Target, a DUF192 domain-containing protein: MGRWSSLLALLVATAATADACEPAESLMQLPETQIVLENAAGTRHNIMVRVATGREARATGFQGVCPDVVRDMAILFIFPGQYFGSFHMHNVLAPLDIAFADESGRVLAVKTMALYQPGQTSPTYEPGGPFVYALEAAAGRLRMLLGGSLGGRLLVPQGARQ

Starting minibinder: NKDLPKDEWRYDANGVDDVDGEVTPESVKEILKKIKKLLKKLKEKIKAGGPDVERYKRKYKFYKQKYKEYQALYKELLKEEKKKQ

The predicted pose of the binder on its target:
């Protein structure tokens, strides 16, 4: 009786037409640590970050991540050494703030990155020189915590680089 | 699970990370190859000119110095490898 329960016509409808964002399962797998953001006035804020030290994690970042998840998360990109390059917003679904810092944690720049619409010239974002850290969070968040001026610092635990 | 294509990375895939993992003659040789390729591209961009030329010159100078440092490290690692044999 239960082996052939075909009384319900199962409509296998794949929702292939909806734009799906990801709940960031891969980001949830990254190590989490607390860092301190110190603004130019010396005010300190503790935030939790997901640490991206591997090439794959850095390459992925917030791509495809649902805006609700982006709102509540921060990614600390840690490069193995000084890196001279730029970030873009391809496949990112929410606007972001980015803070670039050198090896000592000195903030080099804080920028707000708007959503990228495919078919436009792709903006890139950089501090104009080499950096070791890039911290990403939802737009407005890092500007609020670090201020809009130079003189900020990221205080990163020594173990986070592993 | 495959790495993302380099044109889908969140940052400039043509920039060069330092060694990600163990420092060996092989990993340093791979970094040297990447830096040499980048220096070639930067030289062409500098020759072409344009509004970003000063940034390309700074980037070229930075990676030219990094190439020299890794080249010296490579030679040192090969020397240490011979001593352990």
């Amino acid at each position: 009786m239960g082996r052939w329960s075909s009384l319900l016509a199962l409509l296998v409808a794949t929702a292939a037409t909806a734009d799906a964002c990801e709940p960031a399962e891969s980001l949830m797998q990254l190590p989490e640590t607390q860092i301190v953001l110190e603004n130019a006035a010396g005010t300190r804020h503790n935030i939790m970050v997901r640490v991206a030290t591997g090439r794959e994690a850095r390459a992925t970042g917030f791509q495809g991540v649902c805006p609700d998840v982006v709102r509540d998360m921060a990614i600390l990109f840690i490069f193995p050494g000084q890196y001279f390059g730029s970030f873009h917003m391809h496949n990112v679904l929410a606007p972001l703030d980015i803070a670039f810092a050198d090896e000592s944690g000195r903030v080099l720049a804080v920028k707000t990155m708007a959503l990228y619409q495919p078919g436009q010239t792709s903006p890139t974002y950089e501090p104009g020189g080499p950096f070791v850290y890039a911290l990403e969070a939802a737009a407005g968040r890092l500007r609020m915590l670090l201020g809009g001026s130079l003189g900020g610092r990221l205080l990163v635990p020594q173990g986070a680089r592993q | 699970n495959k790495d993302l294509p380099k044109d889908e990375w969140r940052y400039d895939a043509n920039g060069v990370d330092d060694v990600d993992g163990e420092v060996t003659p092989e990993s340093v040789k791979e970094i040297l190859k990447k830096i040499k390729k980048l220096l070639k591209k930067l030289k062409e961009k500098i020759k072409a000119g344009g509004p970003d030329v000063e940034r390309y010159k700074r980037k070229y100078k930075f990676y030219k110095q990094k190439y020299k440092e890794y080249q010296a490290l490579y030679k040192e690692l090969l020397k240490e490898e011979k001593k352990k044999q």

All structures and outcomes here are computed predictions, not measurements.

Problem: Are the binder mutations L4->G, D18->R and D20->E predicted to be good or bad for binding?

Solution: Very bad. In the starting design, the first baseline, L4 rests on target A59 and T60, while D18 and D20 hydrogen-bond to the target backbone at G81 and R55. The variant cannot be placed reliably, so contacts cannot explain the loss.

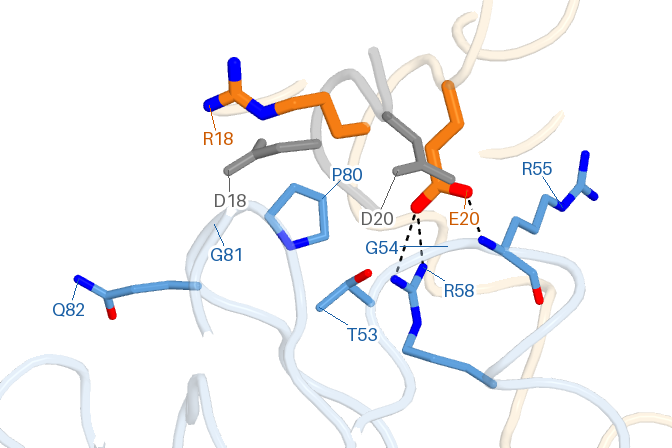
D20->E and D18->R near target R55, R58 and P80, with old side chains gray, new ones orange and target residues blue. In every panel, a dashed line is a polar contact in that particular model; the text counts only contacts that most of the models share.

Problem: Would D18->R and K66->R tighten or loosen the modelled grip on the target?

Solution: Loosen it. Binder R66 keeps the hydrogen bond to target Q82's backbone. R18 still touches target P80 but loses aspartate's bond to the G81 backbone, a plausible cause, though neither mutation is tested alone.

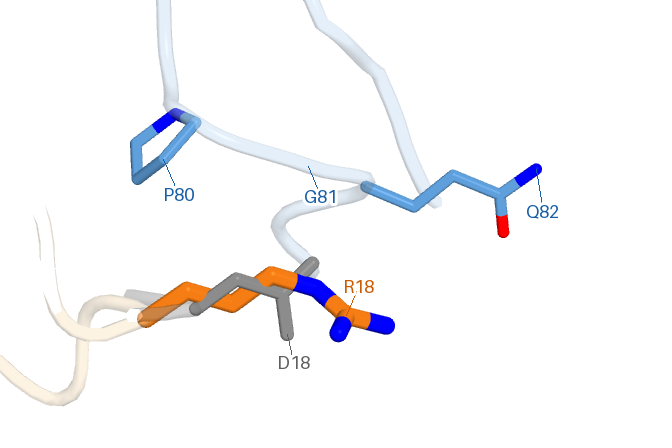
D18->R beside target P80, G81 and Q82.

Problem: Determine whether predicted binding rises after R10->T and F62->S.

Solution: No, it falls sharply. Binder R10 lies against target A59, Q63, F87 and V92 and forms a salt bridge with E136; binder F62 covers target Q82, F84 and P130. Two small replacements probably strip both patches, but no dependable pose emerges.

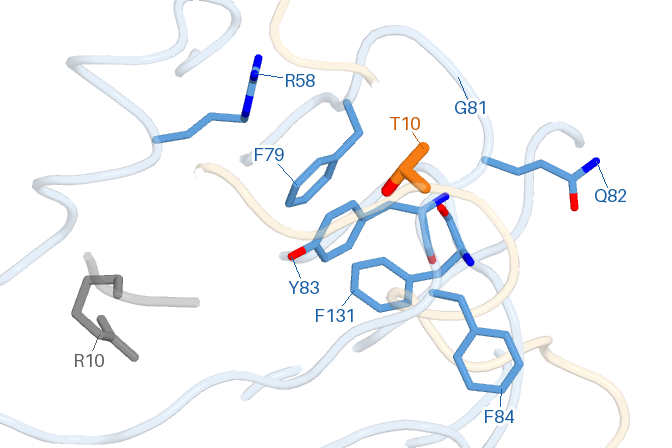
R10->T, overlaid on the earlier pose, with target R58, F79, Y83 and F84.

Problem: Is the variant with D17->N and R55->Y expected to hold the target as well as before?

Solution: Yes, about as well, and the baseline stays. Binder N17 trades salt bridges with target R55 and R58 for hydrogen bonds to the G81 and Q82 backbone. Binder Y55 replaces a salt bridge to target E126 with a hydrogen bond and touches F84. These exchanges may balance out.

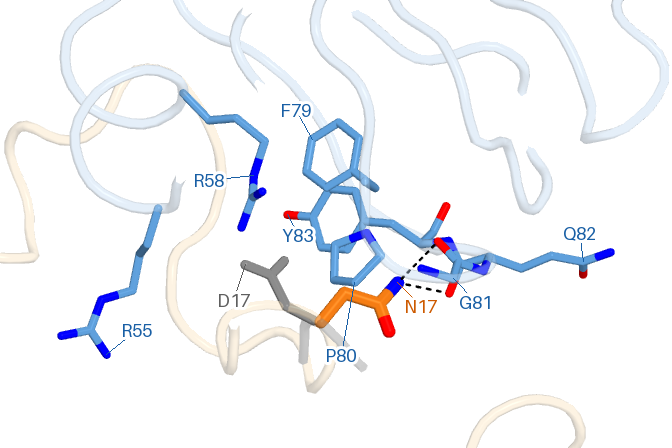
D17->N among target R55, R58, G81 and Q82.

Problem: Explain whether R10->E, D18->F and R58->D gain or lose predicted affinity against the baseline.

Solution: They lose affinity. The binder shifts, and E10 only grazes target S86, giving up arginine's network, perhaps because target E136 repels an acid. Binder D58 still touches target F84, and F18 spreads over F79, P80, G81 and Y83, apparently without compensating.

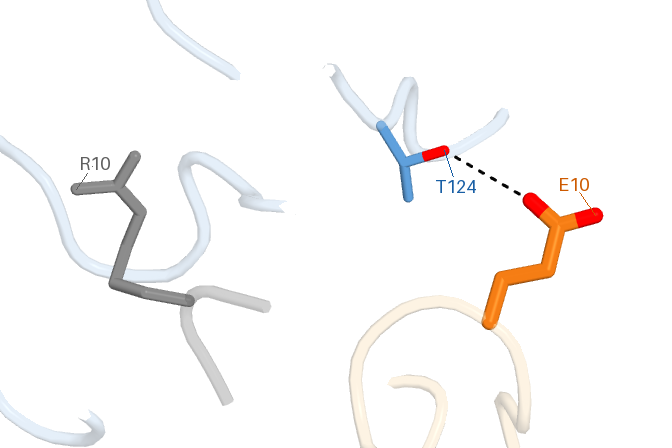
R10->E with target T124, the old binder overlaid on the new pose.

Problem: Good or bad for predicted binding: W9->N with D20->E?

Solution: Very good, and this becomes the baseline. Binder N9 leaves target R55 but keeps its A59 contact and backbone bond to H88. E20, one carbon longer than aspartate, adds contact with target G54 and a salt bridge to R58. That reach may help, though the trial cannot apportion credit.

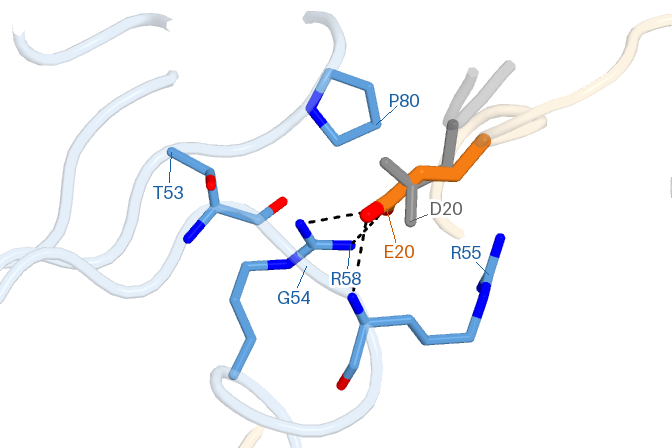
D20->E near target G54, R55 and R58.

Problem: Would R10->P, Y11->R and E20->D tighten or loosen the computed grip?

Solution: Loosen it greatly. In a shifted pose, binder R11 takes over R10's salt bridge to target E136, abandoning tyrosine's contacts with target R58, F79, Y83 and F87. P10 touches only target A59 and H88, and D20 loses the R58 salt bridge. Filling the arginine site seems insufficient by itself.

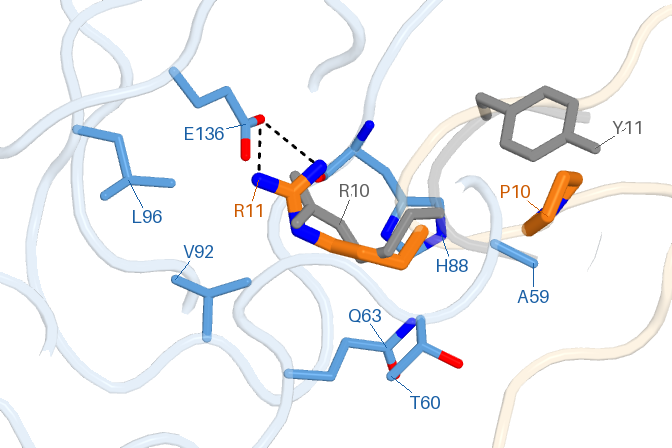
Y11->R and R10->P near target A59, H88 and E136, the old binder overlaid on the new pose.

Problem: Determine whether modelled binding rises after N9->M and E20->Y.

Solution: No, it falls. Binder M9 loses the backbone bond to target H88. Y20 moves from target G54, R55 and R58 onto P80 and G81, and a neutral ring cannot form glutamate's salt bridge. Either loss could matter.

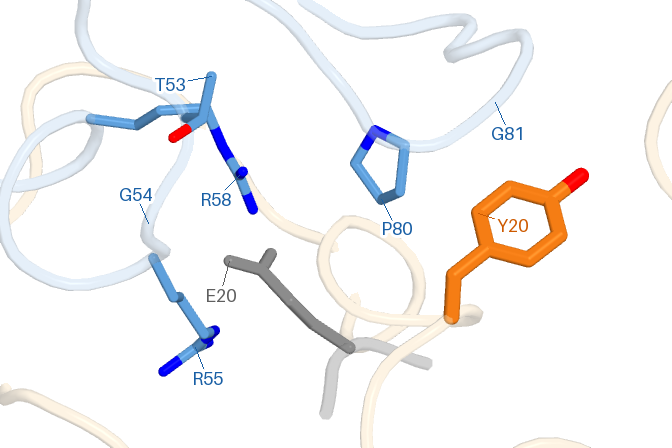
E20->Y near target R55, R58, P80 and G81.

Problem: With E8->L and D18->F, is the binder predicted to hold on as well as before?

Solution: No, far less well. Binder L8 makes a backbone hydrogen bond to target Q63, and F18 adds target F79 and Y83 to its contacts, so the contacts do not explain the drop. Removing two acids near the target's arginines might contribute.

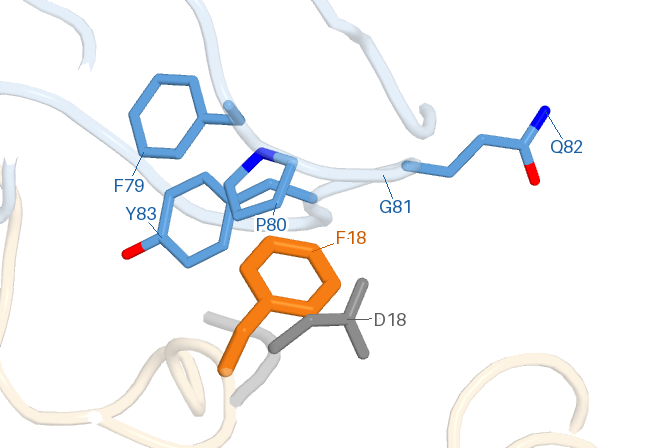
D18->F beside target F79, P80, G81 and Y83.

Problem: Explain whether the variant with D12->P and D17->P gains or loses computed affinity.

Solution: It gains affinity and becomes the baseline. Binder D12 only brushes target Y83 and S86, whereas P12 sits against F87. P17 gives up salt bridges to target R55 and R58 and lies on F79, P80 and Y83, while binder N14 gains a bond to target S86's backbone. Prolines may suit this aromatic surface and stiffen the loop.

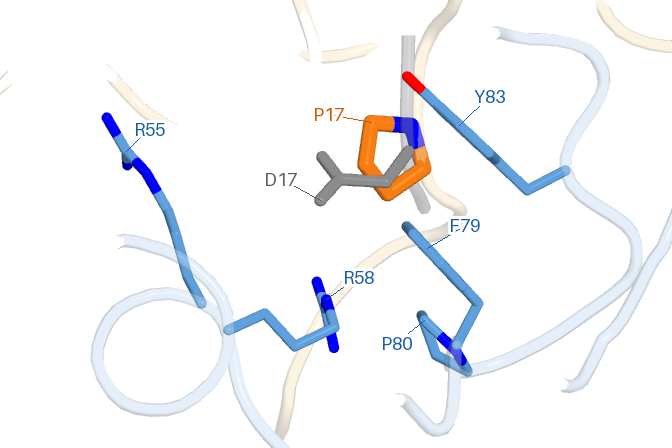
D17->P among target R55, R58, F79, P80 and Y83.

Problem: Are E20->R and K66->Y expected to be good or bad for binding?

Solution: Very bad. No reliable pose is found. Binder K66 hardly reaches target Q82, whereas E20 pairs with target R58, so putting a positive charge beside that arginine is the likelier, though unproven, cause.

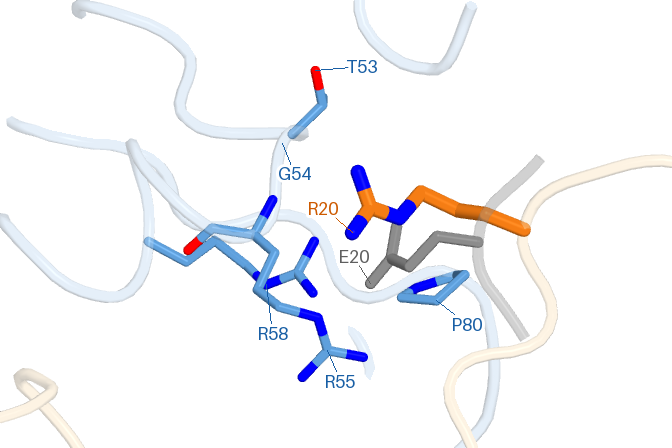
E20->R near target R55, R58 and P80.

Problem: Would Y11->R, A13->S and K34->E tighten or loosen the predicted grip?

Solution: Tighten it, and all three join the baseline. The pose shifts: binder R11 takes R10's place against target Q63, F87, V92 and E136, and P12 settles onto target R58, formerly touched by Y11. S13 makes backbone hydrogen bonds to target Y83 and S86, where alanine had no lasting contact. E34 turns a like-charge encounter with target R55 into a salt bridge. Y11->R also appears in an earlier losing trial, so its value probably depends on the surrounding residues.

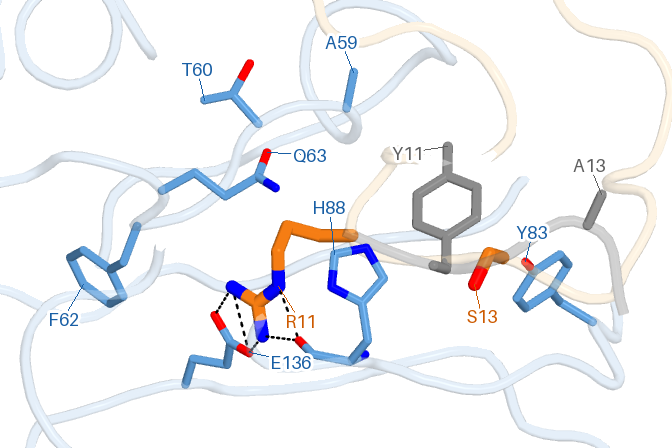
Y11->R and A13->S with target Q63, Y83, H88 and E136.

Problem: Determine whether computed binding rises after R10->E and D18->E.

Solution: No, it stays about flat, and neither is kept. Binder position 10 switches its salt bridge from target E56 to R55, while E18 keeps target P80 and adds G81. The charge reversal is probably tolerated now because binder R11 fills the site at E136.

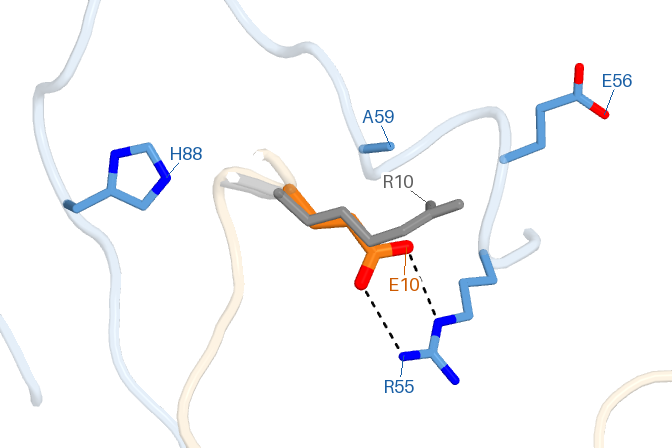
R10->E near target R55, E56, A59 and H88.

Problem: Does the variant with P5->A and D18->E keep its predicted hold on the target?

Solution: Yes, about equally, so the baseline stands. Binder position 5 has no stable target contact with either side chain. E18 again preserves the negative charge and touches target G81 as well as P80.

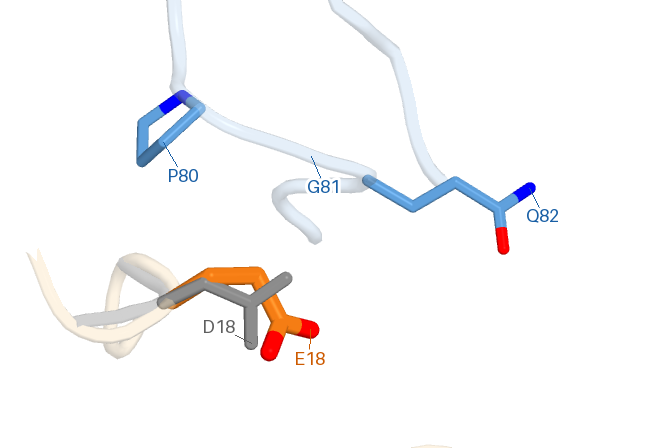
D18->E beside target P80, G81 and Q82.

Problem: Explain whether N9->L and R10->H gain or lose modelled affinity.

Solution: Neither; affinity is roughly conserved, and the baseline stays. Binder L9 keeps its backbone bond to target Q63 but not H88. H10 loses the target E56 salt bridge and R55 backbone bond while retaining A59 and H88, suggesting those lost links are dispensable.

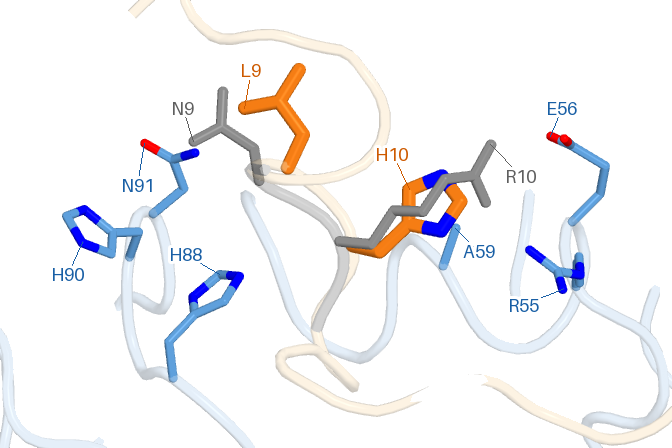
R10->H and N9->L near target R55, E56, A59 and H88.

The best design carries W9->N, Y11->R, D12->P, A13->S, D17->P, D20->E and K34->E, and is predicted to bind far better than the start: NKDLPKDENRRPSNGVPDVEGEVTPESVKEILKEIKKLLKKLKEKIKAGGPDVERYKRKYKFYKQKYKEYQALYKELLKEEKKKQ

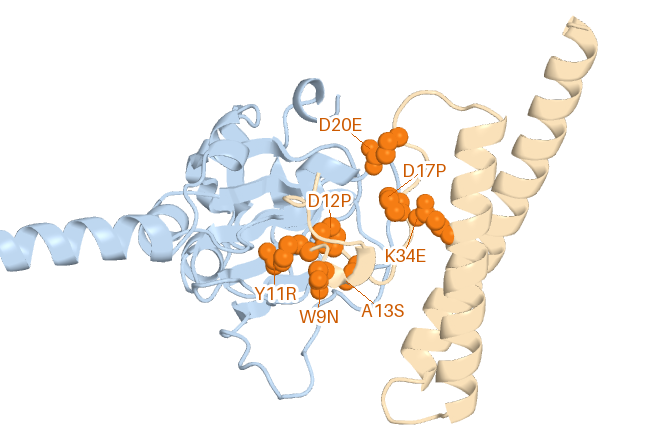
The final complex, with the target pale blue, the binder pale orange and side chains that differ from the start as orange spheres.

The predictions favor a binder loop that lays an arginine, here R11, across target A59, Q63, F87 and V92 to reach E136. Around it, they favor prolines at 12 and 17 against the target's aromatic surface near Y83, backbone pairing between S13 and target S86, and glutamates at 20 and 34 facing target R58 and R55. These features arrive in groups, so their separate contributions are inferred. The binder's second helix covers target F84 with aromatic F62 and Y63, while positions 9 and 10 tolerate some variety once R11 is seated.

The predictions disfavor variants that leave target E136 without an arginine, or that replace the acid at binder position 18 or 20 with a basic or aromatic side chain, even when it adds contacts.